Q: The target is a flavodoxin from Eubacteriales: MANILTVYYSKKGENYFDGKIKSISKGNTEIIAEMIQKNVGGDIFEIDRAIPYPNNYKECVKESVKEMKENARPKLKEYLDNLDKYDTIFVGYPSWCGTMPMVLFSFLENYNLESKTIIPFCTNEGSGMGSSEADLRRICKGAKVLDGLSIKGSEASKSEEIVSKWAKQRASL

The starting nanobody, numbered sequentially like the target, is: QVQLQESGGGLVQPGGSLRLSCAASGTTRPLYAVGWYRQAPGKERELVASIAGEIVIEYAESVEGRFTISRDNVKNTLYLQMNSLKPEDTAMYYCRDLIRDSWGQGTQVTVSS

The predicted pose of the binder on its target:
Amino acid sequence: MANILTVYYSKKGENYFDGKIKSISKGNTEIIAEMIQKNVGGDIFEIDRAIPYPNNYKECVKESVKEMKENARPKLKEYLDNLDKYDTIFVGYPSWCGTMPMVLFSFLENYNLESKTIIPFCTNEGSGMGSSEADLRRICKGAKVLDGLSIKGSEASKSEEIVSKWAKQRASL
Amino acid sequence: QVQLQESGGGLVQPGGSLRLSCAASGTTRPLYAVGWYRQAPGKERELVASIAGEIVIEYAESVEGRFTISRDNVKNTLYLQMNSLKPEDTAMYYCRDLIRDSWGQGTQVTVSS
Repeated sequence: MANILTVYYSKKGENYFDGKIKSISKGNTEIIAEMIQKNVGGDIFEIDRAIPYPNNYKECVKESVKEMKENARPKLKEYLDNLDKYDTIFVGYPSWCGTMPMVLFSFLENYNLESKTIIPFCTNEGSGMGSSEADLRRICKGAKVLDGLSIKGSEASKSEEIVSKWAKQRASL
Repeated sequence: QVQLQESGGGLVQPGGSLRLSCAASGTTRPLYAVGWYRQAPGKERELVASIAGEIVIEYAESVEGRFTISRDNVKNTLYLQMNSLKPEDTAMYYCRDLIRDSWGQGTQVTVSS
């Protein structure tokens, strides 16, 4: 039996969506994370900052830049006790500052990830994974970090066939 | 290491225009948050304009309406279009990566008759 975790951060509300700022009720990364769990099983966990990021898009961008500049490790709303039972972890995030939001650093650095397989997925409007895969390899010491999947956030709801095929293929590794 | 190189400065008459460029190298992807700063003799370096992400742009009050920041993510180049130049705009202009705190060498803009 494969012990799989899908862990993610997702921004709802105002997002840069299909060329415009649009308010969305379910974040694009959450949509993809739920597709992964549906198709490969396992547990799912949402990463949230203890104090929510601003809903307003421009204010959120300013705060993300500040966090990145300060190399911040924001406090999280909740942590898992440990990740010992999982051998494969899907890690999902929107692209912020050309990488992943600092809350992902807070979460992942809290655990020993030696010998685990880390499978990234990223939602963005065409910018791709940025430096997020390199950052994951740097902070997930001793883990096998696979090449991730980049999904255009505005197309997330229509991506189940691609996500399903990719996730099943990655989970067999 | 990100390397930033400004160009396009020079001597111009009041009311004239210049377009500054800042080419980024040493990275395979576009810089996320970038800006133009300037430093006049005897003054502190000050923000002129910045751009973050797709559409988050800020201008100093003293240049708003006259200067326009833009960038070309394919060429990894930042621009500053400066119109209606005044003697008070005379300064060394610097490009900055706002996250890594990397600076270019600067390009001199001199506005005088």

A: All structures and binding outcomes here come from computational prediction, not measurement.

Q: The first candidate is Ala52Gly + Ile99Arg. The binder's Ala52 grazes target Val61 and Val65, and its Ile99, in CDR3, rests on Met68 and Cys97. Is its predicted binding weaker than that of the start, or stronger?

A: Weaker, most likely, with no reliable pose. A charge may suit that nonpolar patch poorly, though the two changes cannot be separated. The start remains the working design.

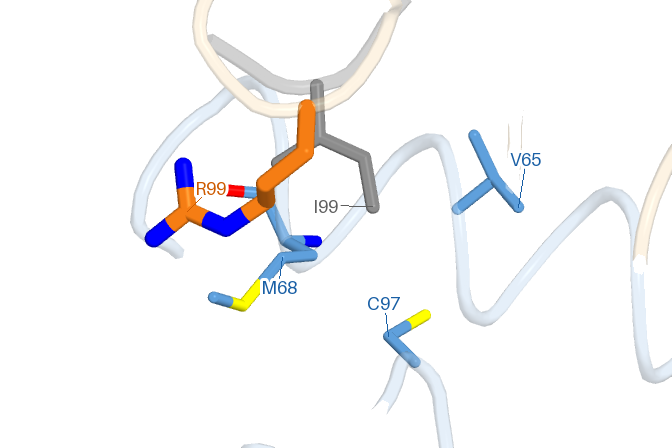
Ile99Arg is overlaid on the earlier pose by target Val65, Met68 and Cys97, with the old side chain gray, the new orange and target residues blue. Throughout, dashed lines are the polar contacts of just the one model drawn; a bond that most other predictions lack is treated as absent in the text.

Q: Does Leu98Glu enhance predicted binding? This CDR3 leucine only brushes target Lys69.

A: Yes, it does, and it is carried forward. Glu98 still only brushes Lys69, and binder Arg29 loses its hydrogen bond to target Ser131. The contacts don't explain the gain, though an acid near a lysine may be favorable.

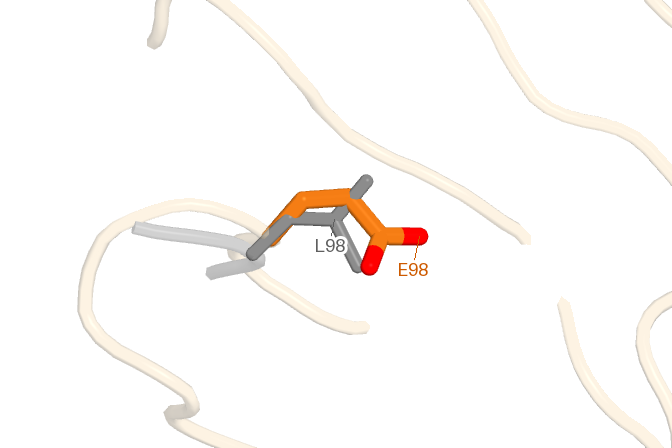
Leu98Glu is shown, with no target residue close enough to draw.

Q: Is Tyr32Val + Glu58Leu + Ile99Tyr an improvement? Tyr32 in CDR1 lies against target Val61, Val65 and Cys97, Glu58 in CDR2 forms a salt bridge with Lys62, and Ile99 meets Met68 and Cys97.

A: No, it is a large predicted step backward, without a dependable pose. Losing a ring, removing a charge pair and enlarging residue 99 could each contribute.

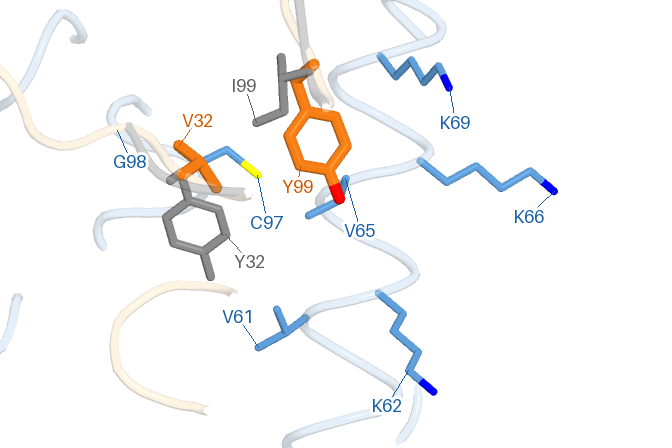
Ile99Tyr and Tyr32Val are overlaid on the earlier pose near target Val61, Val65, Lys69 and Cys97.

Q: Val56 in CDR2 touches target Tyr57, Lys58 and Val61. With Val56Ile, is binding expected to be weaker or stronger?

A: Weaker, most likely, so the working design stands. No pose is trustworthy enough to show why one extra carbon matters in this setting.

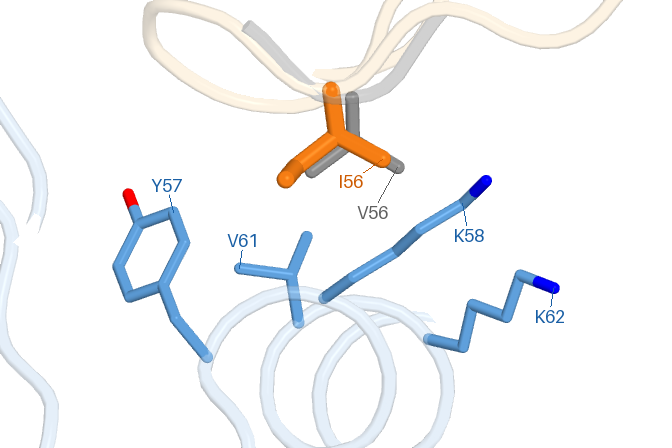
Val56Ile is shown beside target Tyr57, Lys58, Val61 and Lys62.

Q: Does Thr28Ile + Tyr32Trp + Ile55Gly enhance modelled binding? Thr28 in CDR1 has no stable contact, Tyr32 covers target Val61, Val65 and Cys97, and Ile55 in CDR2 meets Tyr16, Ile21 and Tyr57.

A: Yes, it does, and this becomes the working design. Ile28 reaches target Ser131, Trp32 adds Trp96 to the tyrosine's partners, and Gly55 just skims Tyr16.

The pose shifts. Binder Arg29 gains target Gly98 and Thr99 and recovers its Ser131 hydrogen bond, while Ala33 eases off Val65, Val56 leaves Val61 and Glu58 parts from Lys62. A broader ring and a more flexible CDR2 may allow a better fit, but credit belongs to the set.

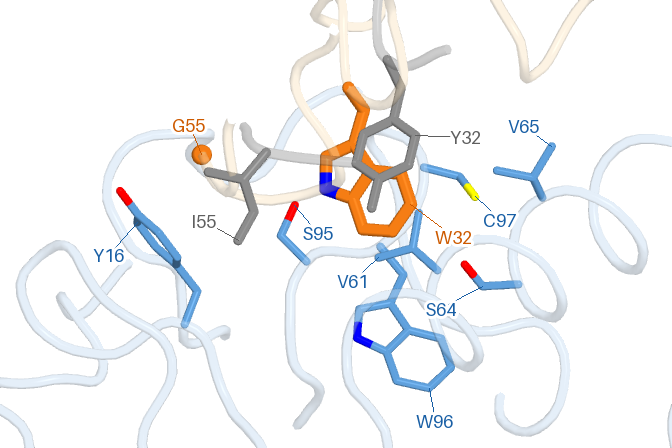
Tyr32Trp and Ile55Gly are shown with target Tyr16, Val61, Val65, Trp96 and Cys97.

Q: Is Gly55Arg + Val56Ile an improvement? Gly55 skims target Tyr16, and Val56 now sits against Tyr16, Ile21, Tyr57 and Lys58.

A: No, the prediction is much worse, with no convincing pose. Arginine may be unwelcome beside these largely nonpolar residues and a lysine, though both changes are suspects.

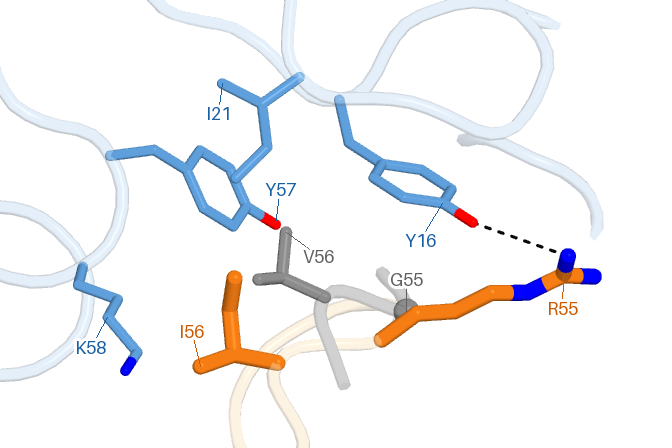
Val56Ile and Gly55Arg are shown near target Tyr16, Ile21, Tyr57 and Lys58.

Q: Would Arg29Lys + Gly55Asp + Val56Pro weaken or strengthen predicted binding? Arg29 in CDR1 touches target Gly98 and Thr99, hydrogen-bonds to Ser131 and pairs with Asp135. Gly55 and Val56 lie by Tyr16 as before.

A: Weaken it greatly, most likely, and no clear pose emerges. Lysine keeps the charge but lacks arginine's flat end, while aspartate and proline could disturb the CDR2 turn.

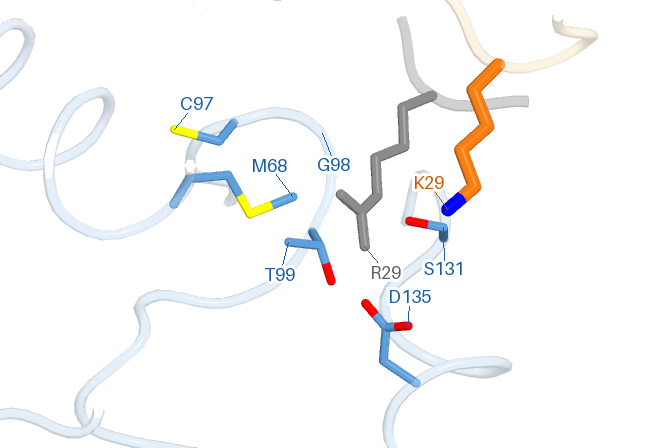
Arg29Lys is shown with target Gly98, Thr99, Ser131 and Asp135.

Q: Is Arg29Phe + Ala33Phe + Gly53Val expected to enhance binding? Arg29 has those same partners, Ala33 grazes target Val65, and Gly53 grazes Tyr57 and Val61.

A: No, predicted binding falls sharply, leaving no reliable pose. Enlarging two small residues facing the target's helix may crowd it, and Arg29's polar bonds go too.

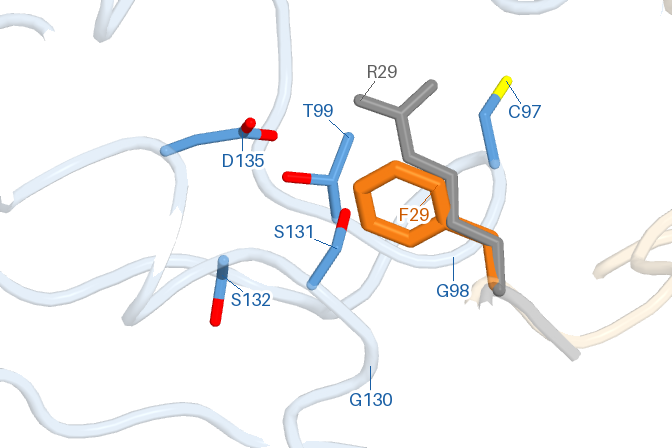
Arg29Phe is overlaid on the earlier pose near target Gly98, Thr99, Ser131 and Asp135.

Q: Is Val56Ile alone an improvement on the current working design, where the valine meets target Tyr16, Ile21, Tyr57 and Lys58?

A: No, it is predicted to be on par and is not kept. Ile56 holds Tyr57 and Lys58 but loses the other two. Its tolerance here suggests that arginine drove the loss in Gly55Arg + Val56Ile.

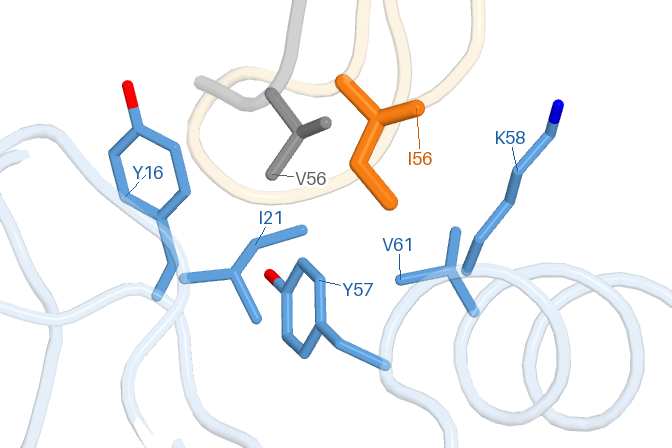
Val56Ile is shown among target Tyr16, Ile21, Tyr57, Lys58 and Val61.

Q: Next is Glu54Ile + Val56Pro, with Val56 placed as before. Glu54 in CDR2 nestles against target Tyr16, Asn124 and Glu125. It hydrogen-bonds to Ser127 and the backbones of Glu125 and Ser127, and its own backbone bonds to Tyr57. Is predicted binding weaker or stronger?

A: Much weaker, most likely, with the pose uncertain. Isoleucine cannot make glutamate's side-chain hydrogen bonds, and proline may also strain the loop.

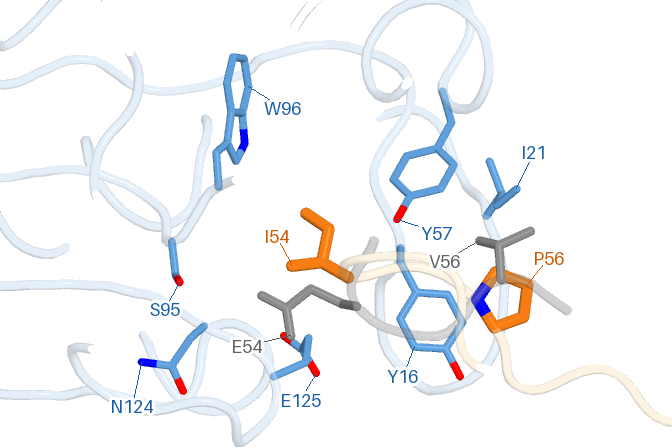
Glu54Ile and Val56Pro are shown near target Tyr16, Ile21, Tyr57, Asn124 and Glu125.

Q: Does Trp32Ser enhance computed binding? The tryptophan spans target Val61, Val65, Trp96 and Cys97.

A: No, it greatly reduces predicted binding. Ser32 retains only Cys97, hydrogen-bonding to its backbone. Binder Pro30 moves from target Gly98 to Gly130, Val56 loses Ile21, and Glu58 loses a salt bridge with Lys58. A hydrogen bond apparently cannot replace the ring's broad nonpolar surface.

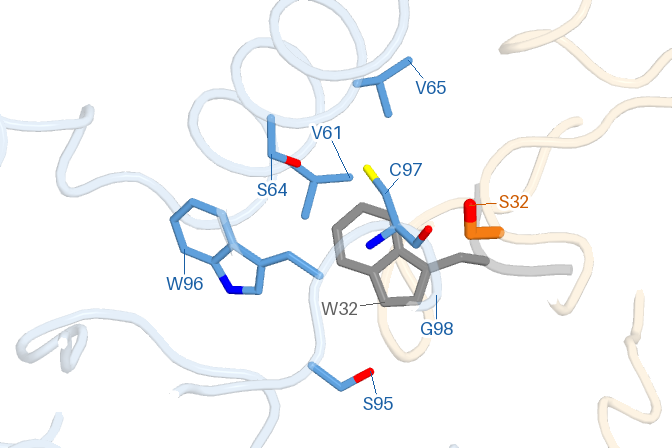
Trp32Ser is shown with target Val61, Val65, Trp96 and Cys97.

Q: Is Ile57Thr an improvement? This CDR2 isoleucine makes no lasting contact with the target.

A: No, it is on par in the model and is left behind. Thr57 brushes target Lys58, while binder Trp32 trades Val61 and Val65 for Ser95. Position 57 seems peripheral.

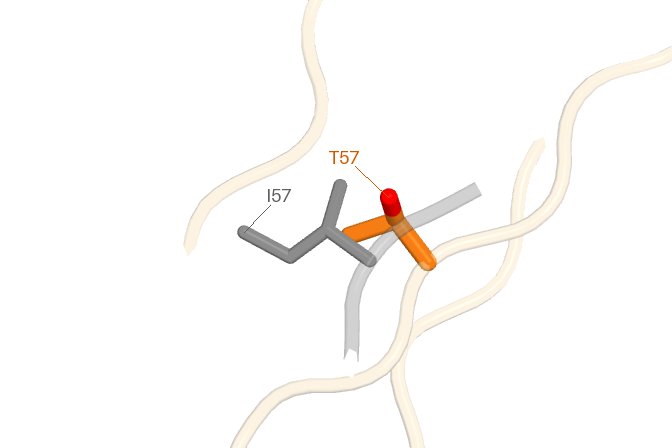
Ile57Thr is shown, with no target residue near enough to draw.

Q: Pro30 in CDR1 rests on target Gly98. Would Pro30Ala make predicted binding weaker or stronger?

A: Probably neither, and the proline stays. Ala30 touches Gly98 only lightly, and binder Arg29 slips off Gly98 and Thr99, so those contacts appear to matter little.

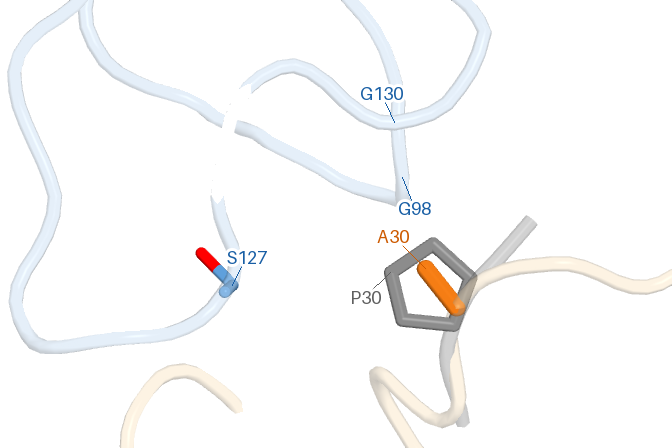
Pro30Ala is shown near target Gly98, Ser127 and Gly130.

Q: Does Arg29Gly + Glu54Val enhance modelled binding? Arg29 bonds to target Ser131 and Asp135, and Glu54 to Tyr57, Glu125 and Ser127.

A: No, binding is expected to drop steeply, and no dependable pose remains. Two sets of polar side-chain contacts are removed together, so neither can take sole blame.

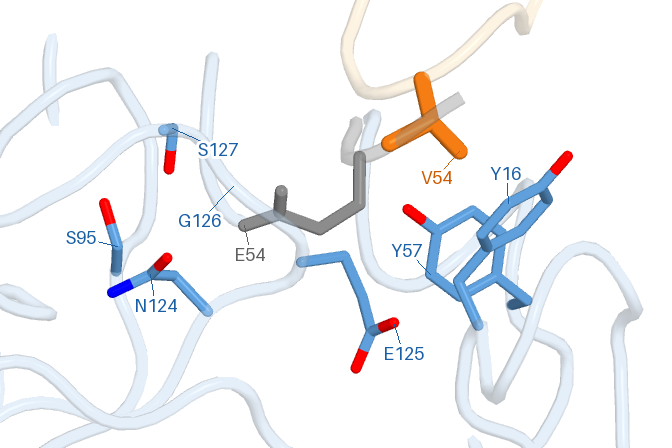
Glu54Val is shown with target Tyr16, Tyr57, Asn124, Glu125 and Ser127.

Q: Is Glu54Leu by itself an improvement, with the glutamate bonded to that same Glu125 to Ser127 loop of the target?

A: No, it is a large predicted step backward, again without a credible pose. This isolates position 54. Leucine is similar in size but cannot accept hydrogen bonds, so the carboxylate is probably what the loop favors.

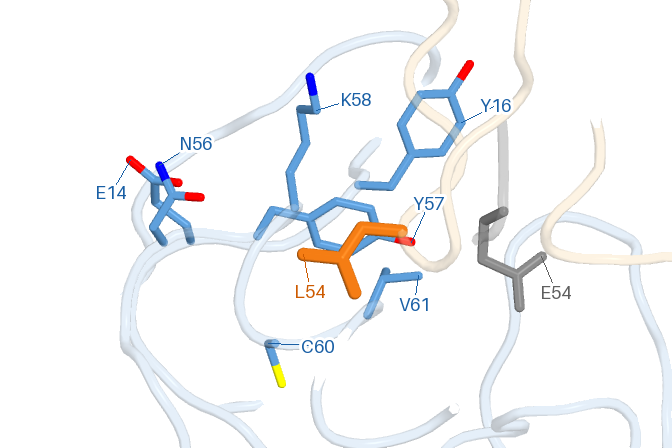
Glu54Leu is overlaid on the earlier pose near target Tyr16, Tyr57, Lys58 and Val61.

Q: Would Arg29Tyr + Trp32Phe + Gly55Ile weaken or strengthen predicted binding? Arg29 bonds to target Ser131 and Asp135, Trp32 spans Val61, Val65, Trp96 and Cys97, and Gly55 skims Tyr16.

A: Probably neither, so the working design is unchanged. Tyr29 lies on target Gly130 and Ser131, Phe32 keeps all but Trp96, and Ile55 meets Tyr16, Ile21 and Tyr57.

The pose shifts, restoring starting contacts: binder Ala33 with Val65, Val56 with Val61 and Glu58 with Lys62. Pro30 leaves Gly98, and Glu54 loses its bonds to Tyr57 and Glu125. The gains seem to offset the losses, so neither Arg29 nor Gly55 is indispensable.

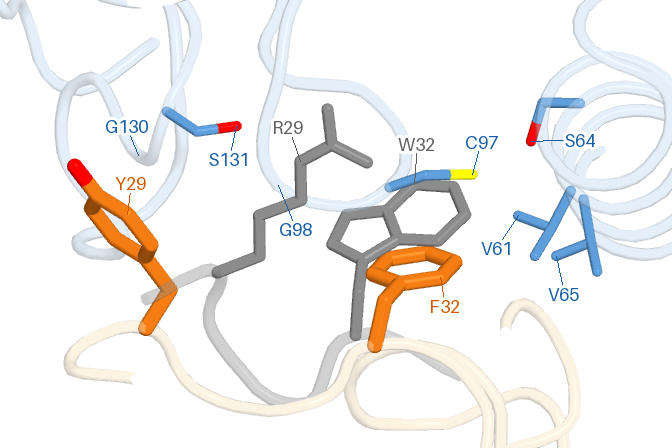
Trp32Phe and Arg29Tyr are shown with target Val61, Val65, Cys97, Gly130 and Ser131.

Q: Is Trp32Tyr alone expected to enhance binding, with the tryptophan on target Val61, Val65, Trp96 and Cys97?

A: No, it reduces predicted binding. Tyr32 touches the same residues, but binder Glu54 loses its bond to the Glu125 backbone and Val56 loses Ile21. The larger ring may help seat CDR2 in this pose.

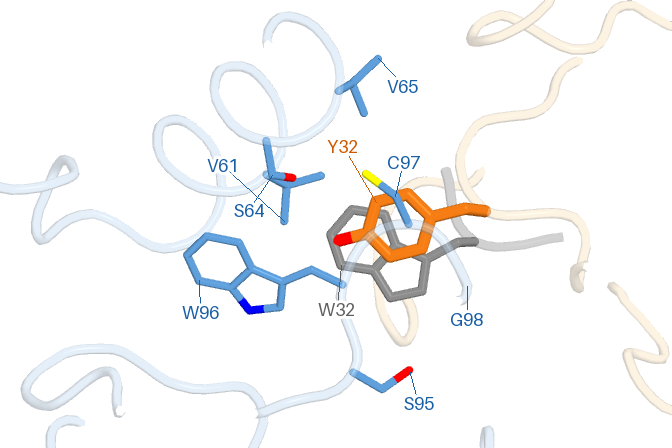
Trp32Tyr is shown with target Val61, Val65, Trp96 and Cys97.

Q: Is Val34Ala + Val56Ile an improvement? Val34 in CDR1 has no stable target contact, and Val56 meets target Tyr16, Ile21, Tyr57 and Lys58.

A: Yes, a predicted improvement, and both changes are kept. Ala34 still makes no steady contact, while Ile56 lies on Tyr57, Lys58 and Val61. Binder Arg29 gains target Cys97, framework Asn73 hydrogen-bonds to the Gly126 backbone, and Glu98's backbone bonds to Lys69. Val56Ile alone is neutral on this background, so Ala34 probably contributes indirectly, perhaps by letting the loops settle differently.

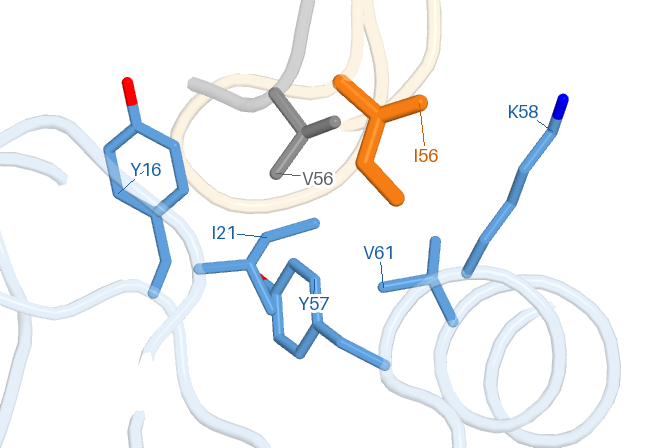
Val56Ile is shown beside target Tyr16, Ile21, Tyr57, Lys58 and Val61.

Q: Which design is best overall?

A: That last candidate, carrying Thr28Ile + Tyr32Trp + Val34Ala + Ile55Gly + Val56Ile + Leu98Glu. It is predicted to bind far better than the start, with moderate confidence in its interface.

Its sequence is: QVQLQESGGGLVQPGGSLRLSCAASGTIRPLWAAGWYRQAPGKERELVASIAGEGIIEYAESVEGRFTISRDNVKNTLYLQMNSLKPEDTAMYYCRDEIRDSWGQGTQVTVSS

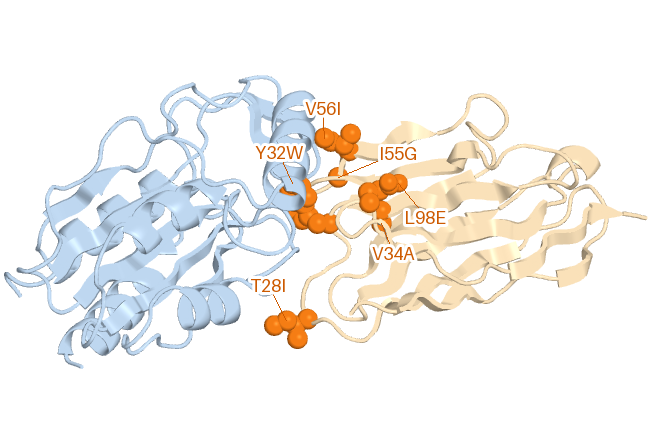
The final complex has the target pale blue, the binder pale orange and the side chains that differ from the start as orange spheres.

Q: What does this target want from a binder?

A: The predictions most clearly favor a large aromatic at binder position 32, preferably tryptophan, over target Val61, Val65, Trp96 and Cys97, and glutamate at 54 to hydrogen-bond with the Glu125 to Ser127 loop.

Around these, the best model places Ile28 and Arg29 by target Ser131, Ile56 and Ile99 against the helix, and acidic Glu58 and Asp101 opposite Lys58 and Lys69, though their individual worth is less certain. Glutamate is favored over leucine at 98, and Ile56 helps only alongside Ala34. Positions 30 and 57 tolerate the changes tried.

The predictions argue against a small residue at 32 or a nonpolar one at 54. More tentatively, since these come only in combinations, they disfavor charge at 55, proline at 56, bulk at 33 and 53, and arginine or tyrosine at 99.